Editing a minibinder against an Actinomycetes phosphohexomutase domain protein

The target was the alpha-D-phosphohexomutase alpha/beta/alpha domain-containing protein from Actinomycetes bacterium.

Target sequence: MIDEQGREISVEQTLLLFLRLIGSNGRRGKLAFPVTVTSEVDRMAKGTGLEIVRTPVSLAELTHYAAKDGVVFAGALGGGYVFPEFLPAYDAVASLCKLLELLAPANEPISQLVSELPVSTLVHRQLPCPWAMKGLVMRVLSERLRNRKLDLTDGIKVFEKRGWAQVLPDPDEPFVHIYAEGKTEADSQALEAELQALVEEIMQTEEAAATT

Starting binder sequence: SSEEAERKVEKLREELVKAVEKGDFERAIEIAEELPEIIEKNYDEEDMLKLVRELQRLILKAYGEYIKANQ

The two are predicted to dock like this:
């Protein structure tokens, strides 16, 4: 999305903007976001009438959750703002007009409102992973992290004091996604690197076993 | 026809921009909701994406004019 000054507004910023605007009108209900979305949505919903529901990372699952009772918004994919690569093009225009309807009472430029949003430190990397190893990696990783706080909604999301990290196998390509979000950019990079190193170790161990 | 569809889309585009400039967002939403049926019947995916991107740019520009007029 592009603001009134021609500057790009990220998908995360758009989602946070929708959450802020829905919350500002005193609306109660559920907002559905994929598990990979920044924890800032959870912080912003605290003390409001809004509940965050986490979904698997797919358009089909997000759309399924959007149809559930009490859901008033579902990511940018279901009725919010658009990635043209993922959604029907015509939903993007109507969703933008709805966003502007929510913004108009504030009588402020979009760029000003976006500047007031929290900034996430979320990082994302793709790690090559052969198709045959994806299942093994996830099983071994789950066992190694069994004593940690986990969210298994989609892939493996591990929570730590510094933040969280997640491994998510790509459904179509021979790689896995590593996501991480810490309290600082440095924490995010450390969490990402630590989880990536663990996945690489698992793959190297299995490759060695296969050669015997 | 594809000429008829393009003329209808052009008319709706002009009405959409005008509605946003006036701050009539309820009307803007109504117009935006009319577009999918015309586009799906008459445009391929590539041309549809180009049109949507152009509309988003025009809508945000029009909103900027609305805000300037109300400051």

All structures and binding effects described here were computed, and none was measured.

1. The first variant, Y63→H/G64→N in the binder's third helix, ranked better than the starting design and became the baseline. Y63 had rested against target L100 and I110, whereas H63 lay against L103 and A106 and hydrogen-bonded to their backbone. N64 reached target E4, where glycine had lacked a steady partner. The binder also shifted, bringing its A28 and I29 onto target L100. The backbone bonds plausibly helped, but their effect could not be separated from that of N64 or the new pose.

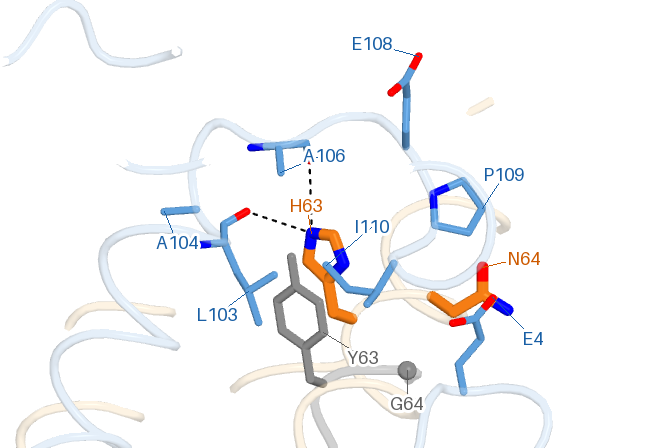
Y63→H/G64→N near target E4, L103, A106 and I110, with old side chains in gray, new ones in orange and target residues in blue. These views use one predicted model apiece and draw its polar contacts as dashes; only those that persist from model to model count as bonds in the text.

2. L49→F/V52→A/L60→A, also in helix 3, was predicted to boost binding. F49 gave a previously unengaged position contacts with target Y90 and A92, while A52 kept A92 and released L96. Position 60 traded target M1, L99, L103 and I110 for D3 and E4. Binder Q56 also gained a hydrogen bond to the backbone of target I2, perhaps because smaller neighbors let the helix settle closer. All three edits were carried forward.

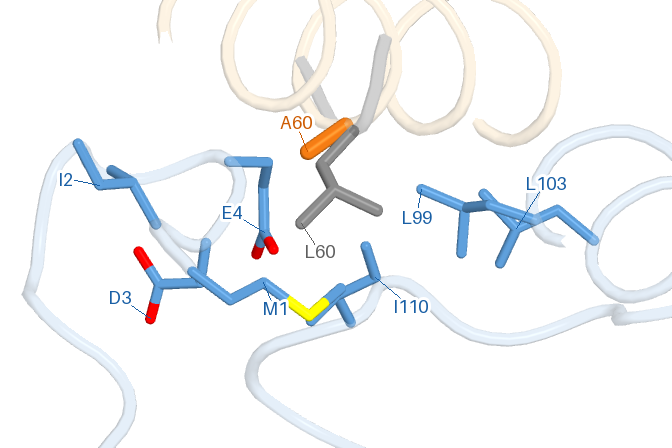
L60→A among target M1, D3, E4, L99, L103 and I110.

3. With R53→F/A60→K, the binder was far less likely to bind, by the model, and the baseline stood. Binder R53 had formed a salt bridge with target E8, and A60 had sat against D3 and E4. The variant could not be placed reliably on the target. Phenylalanine cannot keep a salt bridge, and lysine may have been too long despite the acidic residues nearby, so either edit could have been responsible.

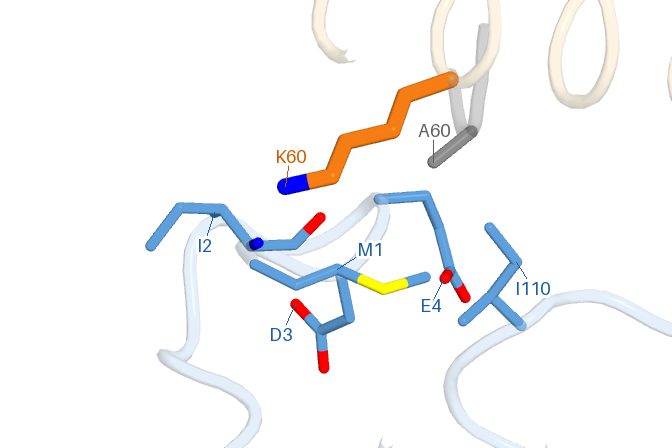
The site of A60→K, with target M1, I2, D3, E4 and I110.

4. V20→M/Q56→L ranked far worse and was dropped. V20 in helix 1 had only grazed target L100, whereas Q56 had lain against M1 and L96 while bonding to the I2 backbone. No trustworthy pose emerged for the variant. Leucine has no amide to make that bond, which suggested one cause, although the longer methionine may also have interfered.

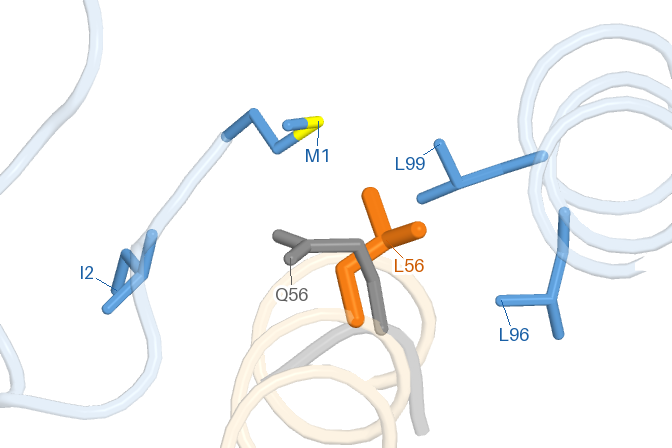
The site of Q56→L, with target M1, I2, L96 and L99.

5. The single edit R57→Y was predicted to boost binding and entered the baseline. Arginine at this helix 3 position had touched only target I2, but tyrosine spread across I2, D3, E4 and G6. A flat ring probably covered this stretch of strand and loop better than a flexible, charged chain did, even with acidic residues present.

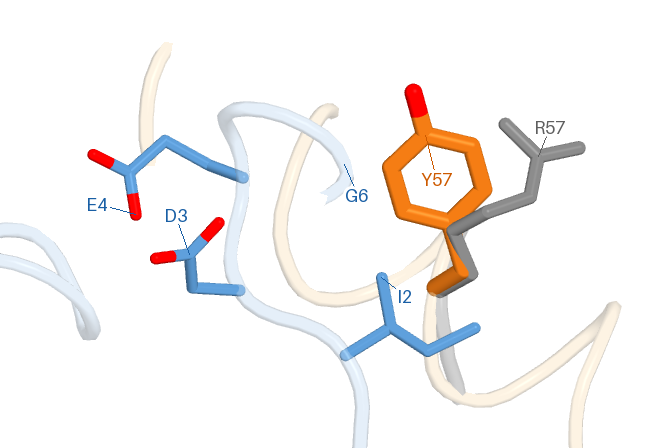
R57→Y beside target I2, D3, E4 and G6.

6. Q56→H made binding far less likely, by the model, and was not kept. Histidine still touched target M1 and L96, but it hydrogen-bonded to S95 in place of the I2 backbone. Binder Y57 also lost target D3, and binder K61 lost target E4. Since this edit came alone, it showed that position 56 was sensitive, and it suggested that a hydrogen bond to a different partner was no substitute for the original.

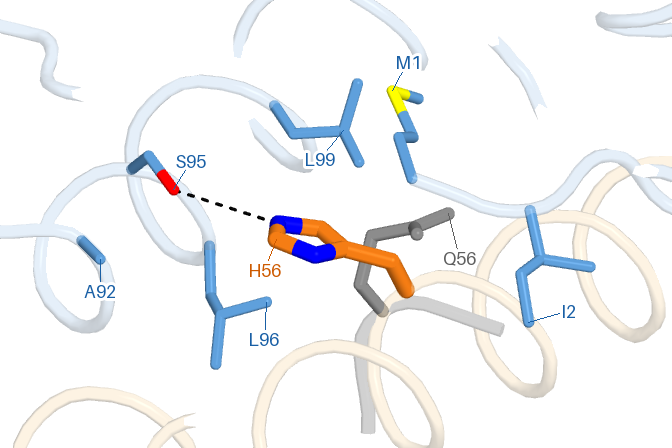
Q56→H among target M1, I2, S95 and L96.

7. Y57→F left the ranking about the same, so tyrosine stayed. Phenylalanine covered the same target residues, I2, D3, E4 and G6, although binder H63 no longer leaned on target A106. The earlier gain at position 57 therefore seemed to come from the aromatic ring, with the hydroxyl adding little.

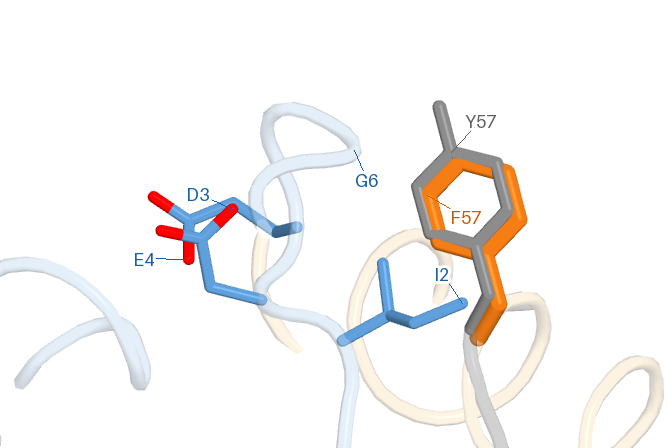
Y57→F beside target I2, D3, E4 and G6.

8. F49→L/H63→Y, which restored two starting residues, was predicted to diminish binding sharply and was discarded. L49 touched target A89 instead of A92. Y63 lay against target L100 and L103 and kept the L103 backbone bond, but lost the bond to A106. Nearby, binder N64 and I67 lost target P109 and E108, respectively. The compact histidine may have suited the end of this target helix better, though the edit at 49 could have shared the blame.

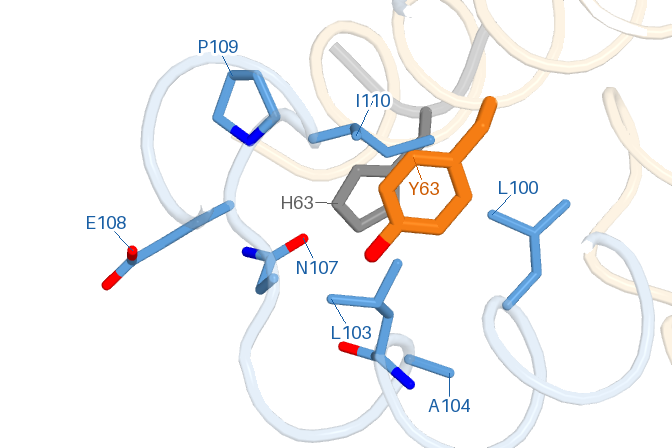
H63→Y near target L100, L103, E108 and P109.

9. A28→Y, in helix 2, ranked far worse than the baseline. Alanine had sat directly against target L100, and with tyrosine the model found no dependable binding arrangement. The likeliest reading was that a space suited to a methyl group could not take a large ring. Alanine was retained.

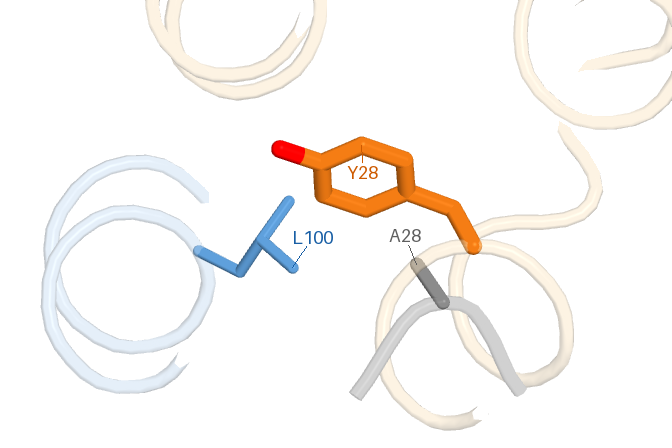
A28→Y beside target L100, with the variant laid onto the baseline's pose.

10. By the model, L16→F/I59→F was less likely to bind, and neither edit was kept. F16 in helix 1 made firmer contact with target L100 than leucine had. F59 in helix 3 kept L100 but exchanged L96 for A104. Meanwhile binder F25, A28 and H63 lost their packing against target A104, L100 and L103, respectively. The added rings may have crowded this hydrophobic patch and displaced residues that already fitted it.

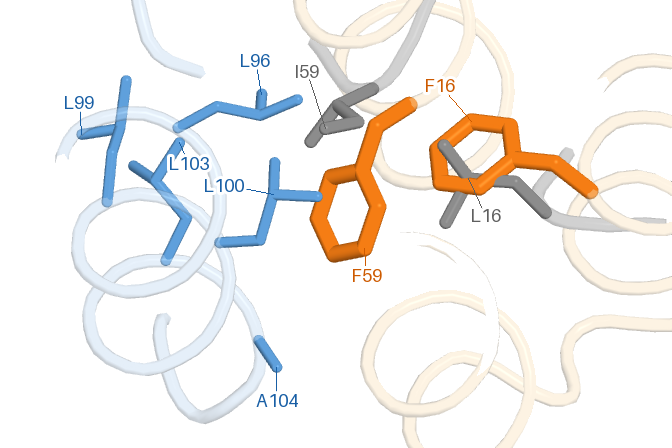
L16→F/I59→F around target L96, L100, L103 and A104.

11. A32→W/Q56→K was predicted to diminish binding greatly, leaving the baseline in place. A32 in helix 2 had been just within reach of target V93, C97 and L100, and Q56 had held the backbone of target I2. The variant's placement was too uncertain to read new contacts from. Tryptophan may have overfilled a narrow gap, and lysine, which cannot accept a hydrogen bond through its charged side chain, may have replaced the amide poorly.

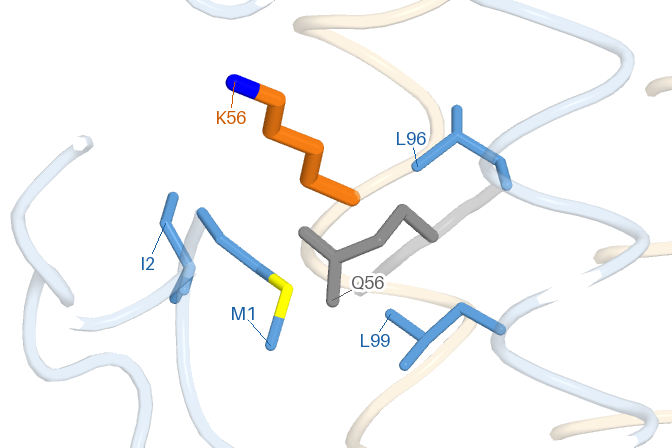
The site of Q56→K, with target M1, I2, L96 and L99.

12. The variant E33→Q/Q56→V ranked far worse and was set aside. Position 33 in helix 2 merely brushed target C97 before and after. The short, branched V56 touched target M1 and L99 but gave up L96 and the I2 backbone bond, and binder Y57 lost target D3. These changes pointed toward position 56, in line with the other replacements of its glutamine, although E33→Q was not tested alone.

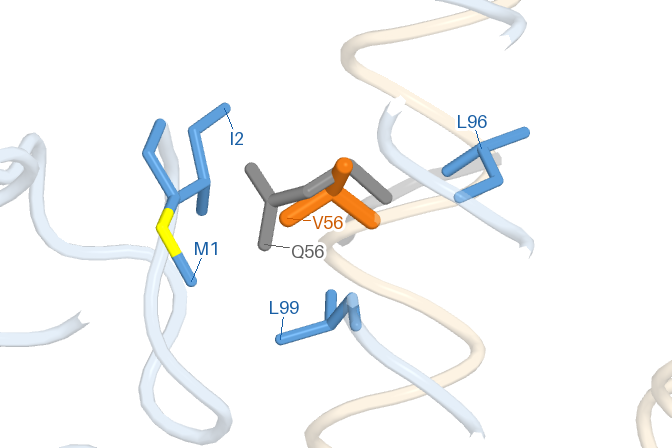
Q56→V among target M1, I2, L96 and L99.

13. F25→L/A28→E, both in helix 2, left the binder far less likely to bind, by the model, and was rejected. L25 scarcely reached target A104, on which the phenylalanine had rested, and E28 put a carboxylate against the nonpolar target L100. Binder I29 lost target L100 and E101, and H63 lost its bond to L103. New contacts elsewhere with target C97 and L100 evidently did not compensate. As with tyrosine, position 28 may have been overfilled, but losing the F25 ring could also have mattered.

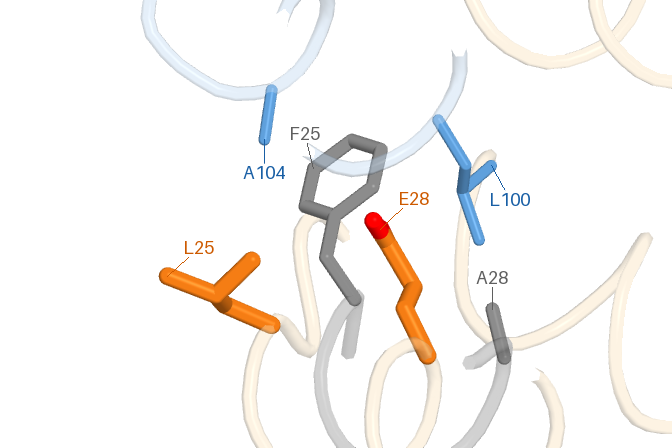
F25→L/A28→E beside target L100 and A104.

14. P36→E/N64→G ranked better and became the baseline. In helix 2, E36 kept proline's contact with target V93 and added A94, but it also approached the like-charged D91. G64 largely withdrew from target E4 and P109, and binder Y57, A60 and K61 lost contacts with target D3 or E4. The contacts did not explain the gain. Removing a proline may have regularized the helix, though neither edit was isolated.

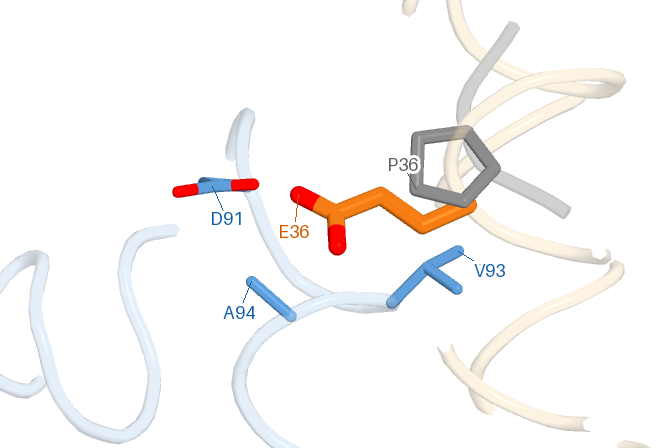
P36→E near target D91, V93 and A94.

15. Predicted binding was essentially unchanged by L35→M/F49→Y, and the edits were not adopted. M35 in helix 2 lost leucine's faint contact with target V93. F49 had no stable partner in this baseline, whereas Y49 met target Y90 and A92. Added contact at this edge of the site thus brought no net benefit in this pairing.

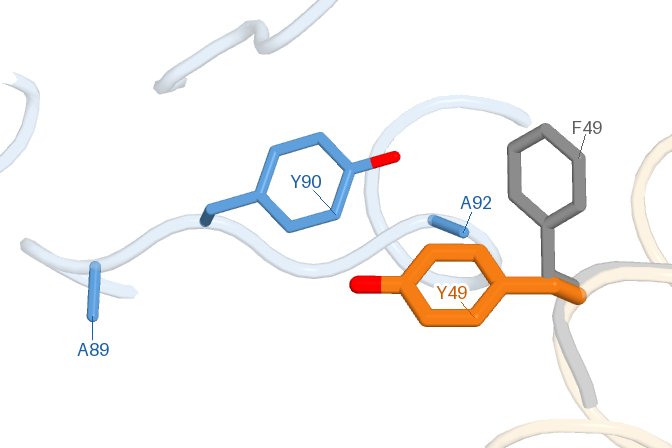
F49→Y near target A89, Y90 and A92.

16. A60→R/I67→A was predicted to diminish binding, so the baseline held. R60 left target D3 for M1 and I110 and bonded to the I2 backbone, while position 67 moved from target N107 and E108 to E108 and P109. Farther away, binder E36 gained a bond to the backbone of target C97, but I29 lost target E101 and A52 lost target A92. The long arginine may have disturbed the overall fit, or the loss of isoleucine's bulk may have outweighed the new bonds.

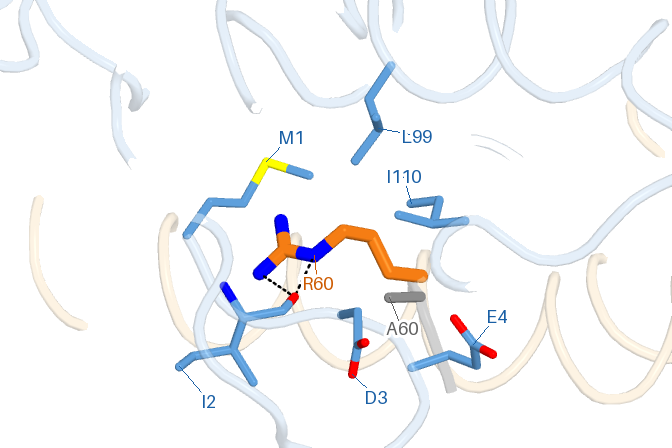
A60→R among target M1, I2, D3 and I110.

17. M48→K ranked about level with the baseline and was not carried forward. Both side chains at this helix 3 position only skimmed target V93. The position probably lay far enough outside the interface to tolerate a charge without gaining from it.

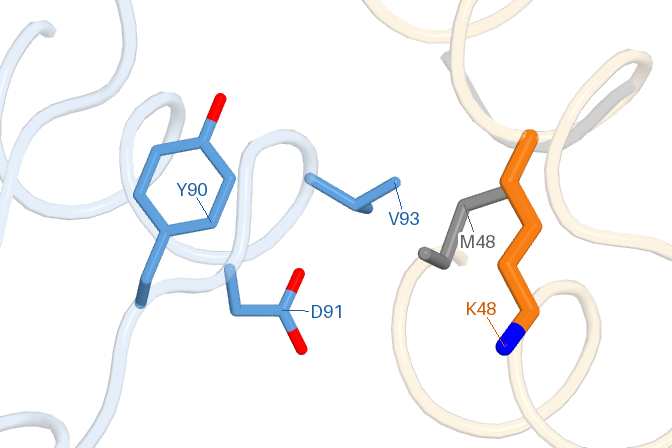
M48→K near target Y90, D91 and V93.

The best design overall was variant 14, which ranked far better than the start and had a confidently predicted interface. It carried P36→E/L49→F/V52→A/R57→Y/L60→A/Y63→H, with position 64 back at its original glycine.

Final binder sequence: SSEEAERKVEKLREELVKAVEKGDFERAIEIAEELEEIIEKNYDEEDMFKLARELQYLIAKAHGEYIKANQ

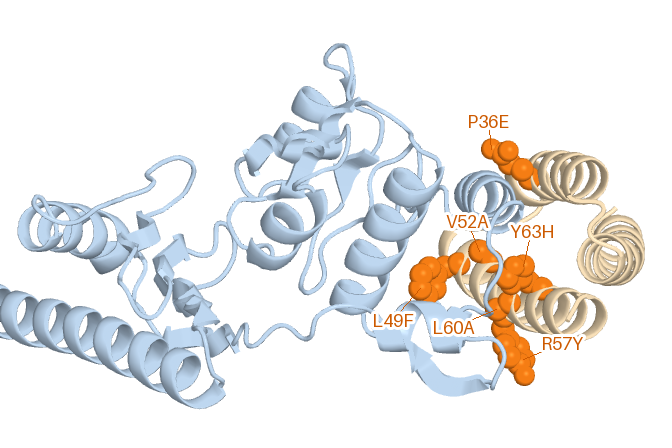
The whole final complex, with the target in pale blue, the binder in pale orange and side chains that differ from the start as orange spheres.

The predictions favored a binder that laid closely fitting nonpolar side chains along the target helix from A92 to A104. Binder A28, I29 and I59 surrounded target L100, L55 and I59 covered L96, and F25, I39 and A52 met A104, V93 and A92, respectively. Polar contacts flanked this patch. The best supported was glutamine at 56, bonded to the backbone of target I2, since every variant that replaced it ranked far worse. An aromatic ring at 57 was favored beside it, with tyrosine and phenylalanine about equal. Histidine at 63 bonded to the backbone of target L103, arginine at 53 paired with target E8, a small residue at 60 and isoleucine at 67 also belonged to the favored pattern, although their evidence came only from combined edits. The same caution applied to replacing proline at 36.

The predictions disfavored losing the binder's Q56 amide or enlarging A28 and, less certainly, adding large rings at 16, 32 or 59 or long basic side chains at 60. Binder positions 35, 48 and 49 tolerated methionine, lysine and tyrosine, respectively, without benefit. Overall, the model preferred a close fit that preserved the bonds to the backbone of target I2 and L103 over extra bulk at the center of the interface.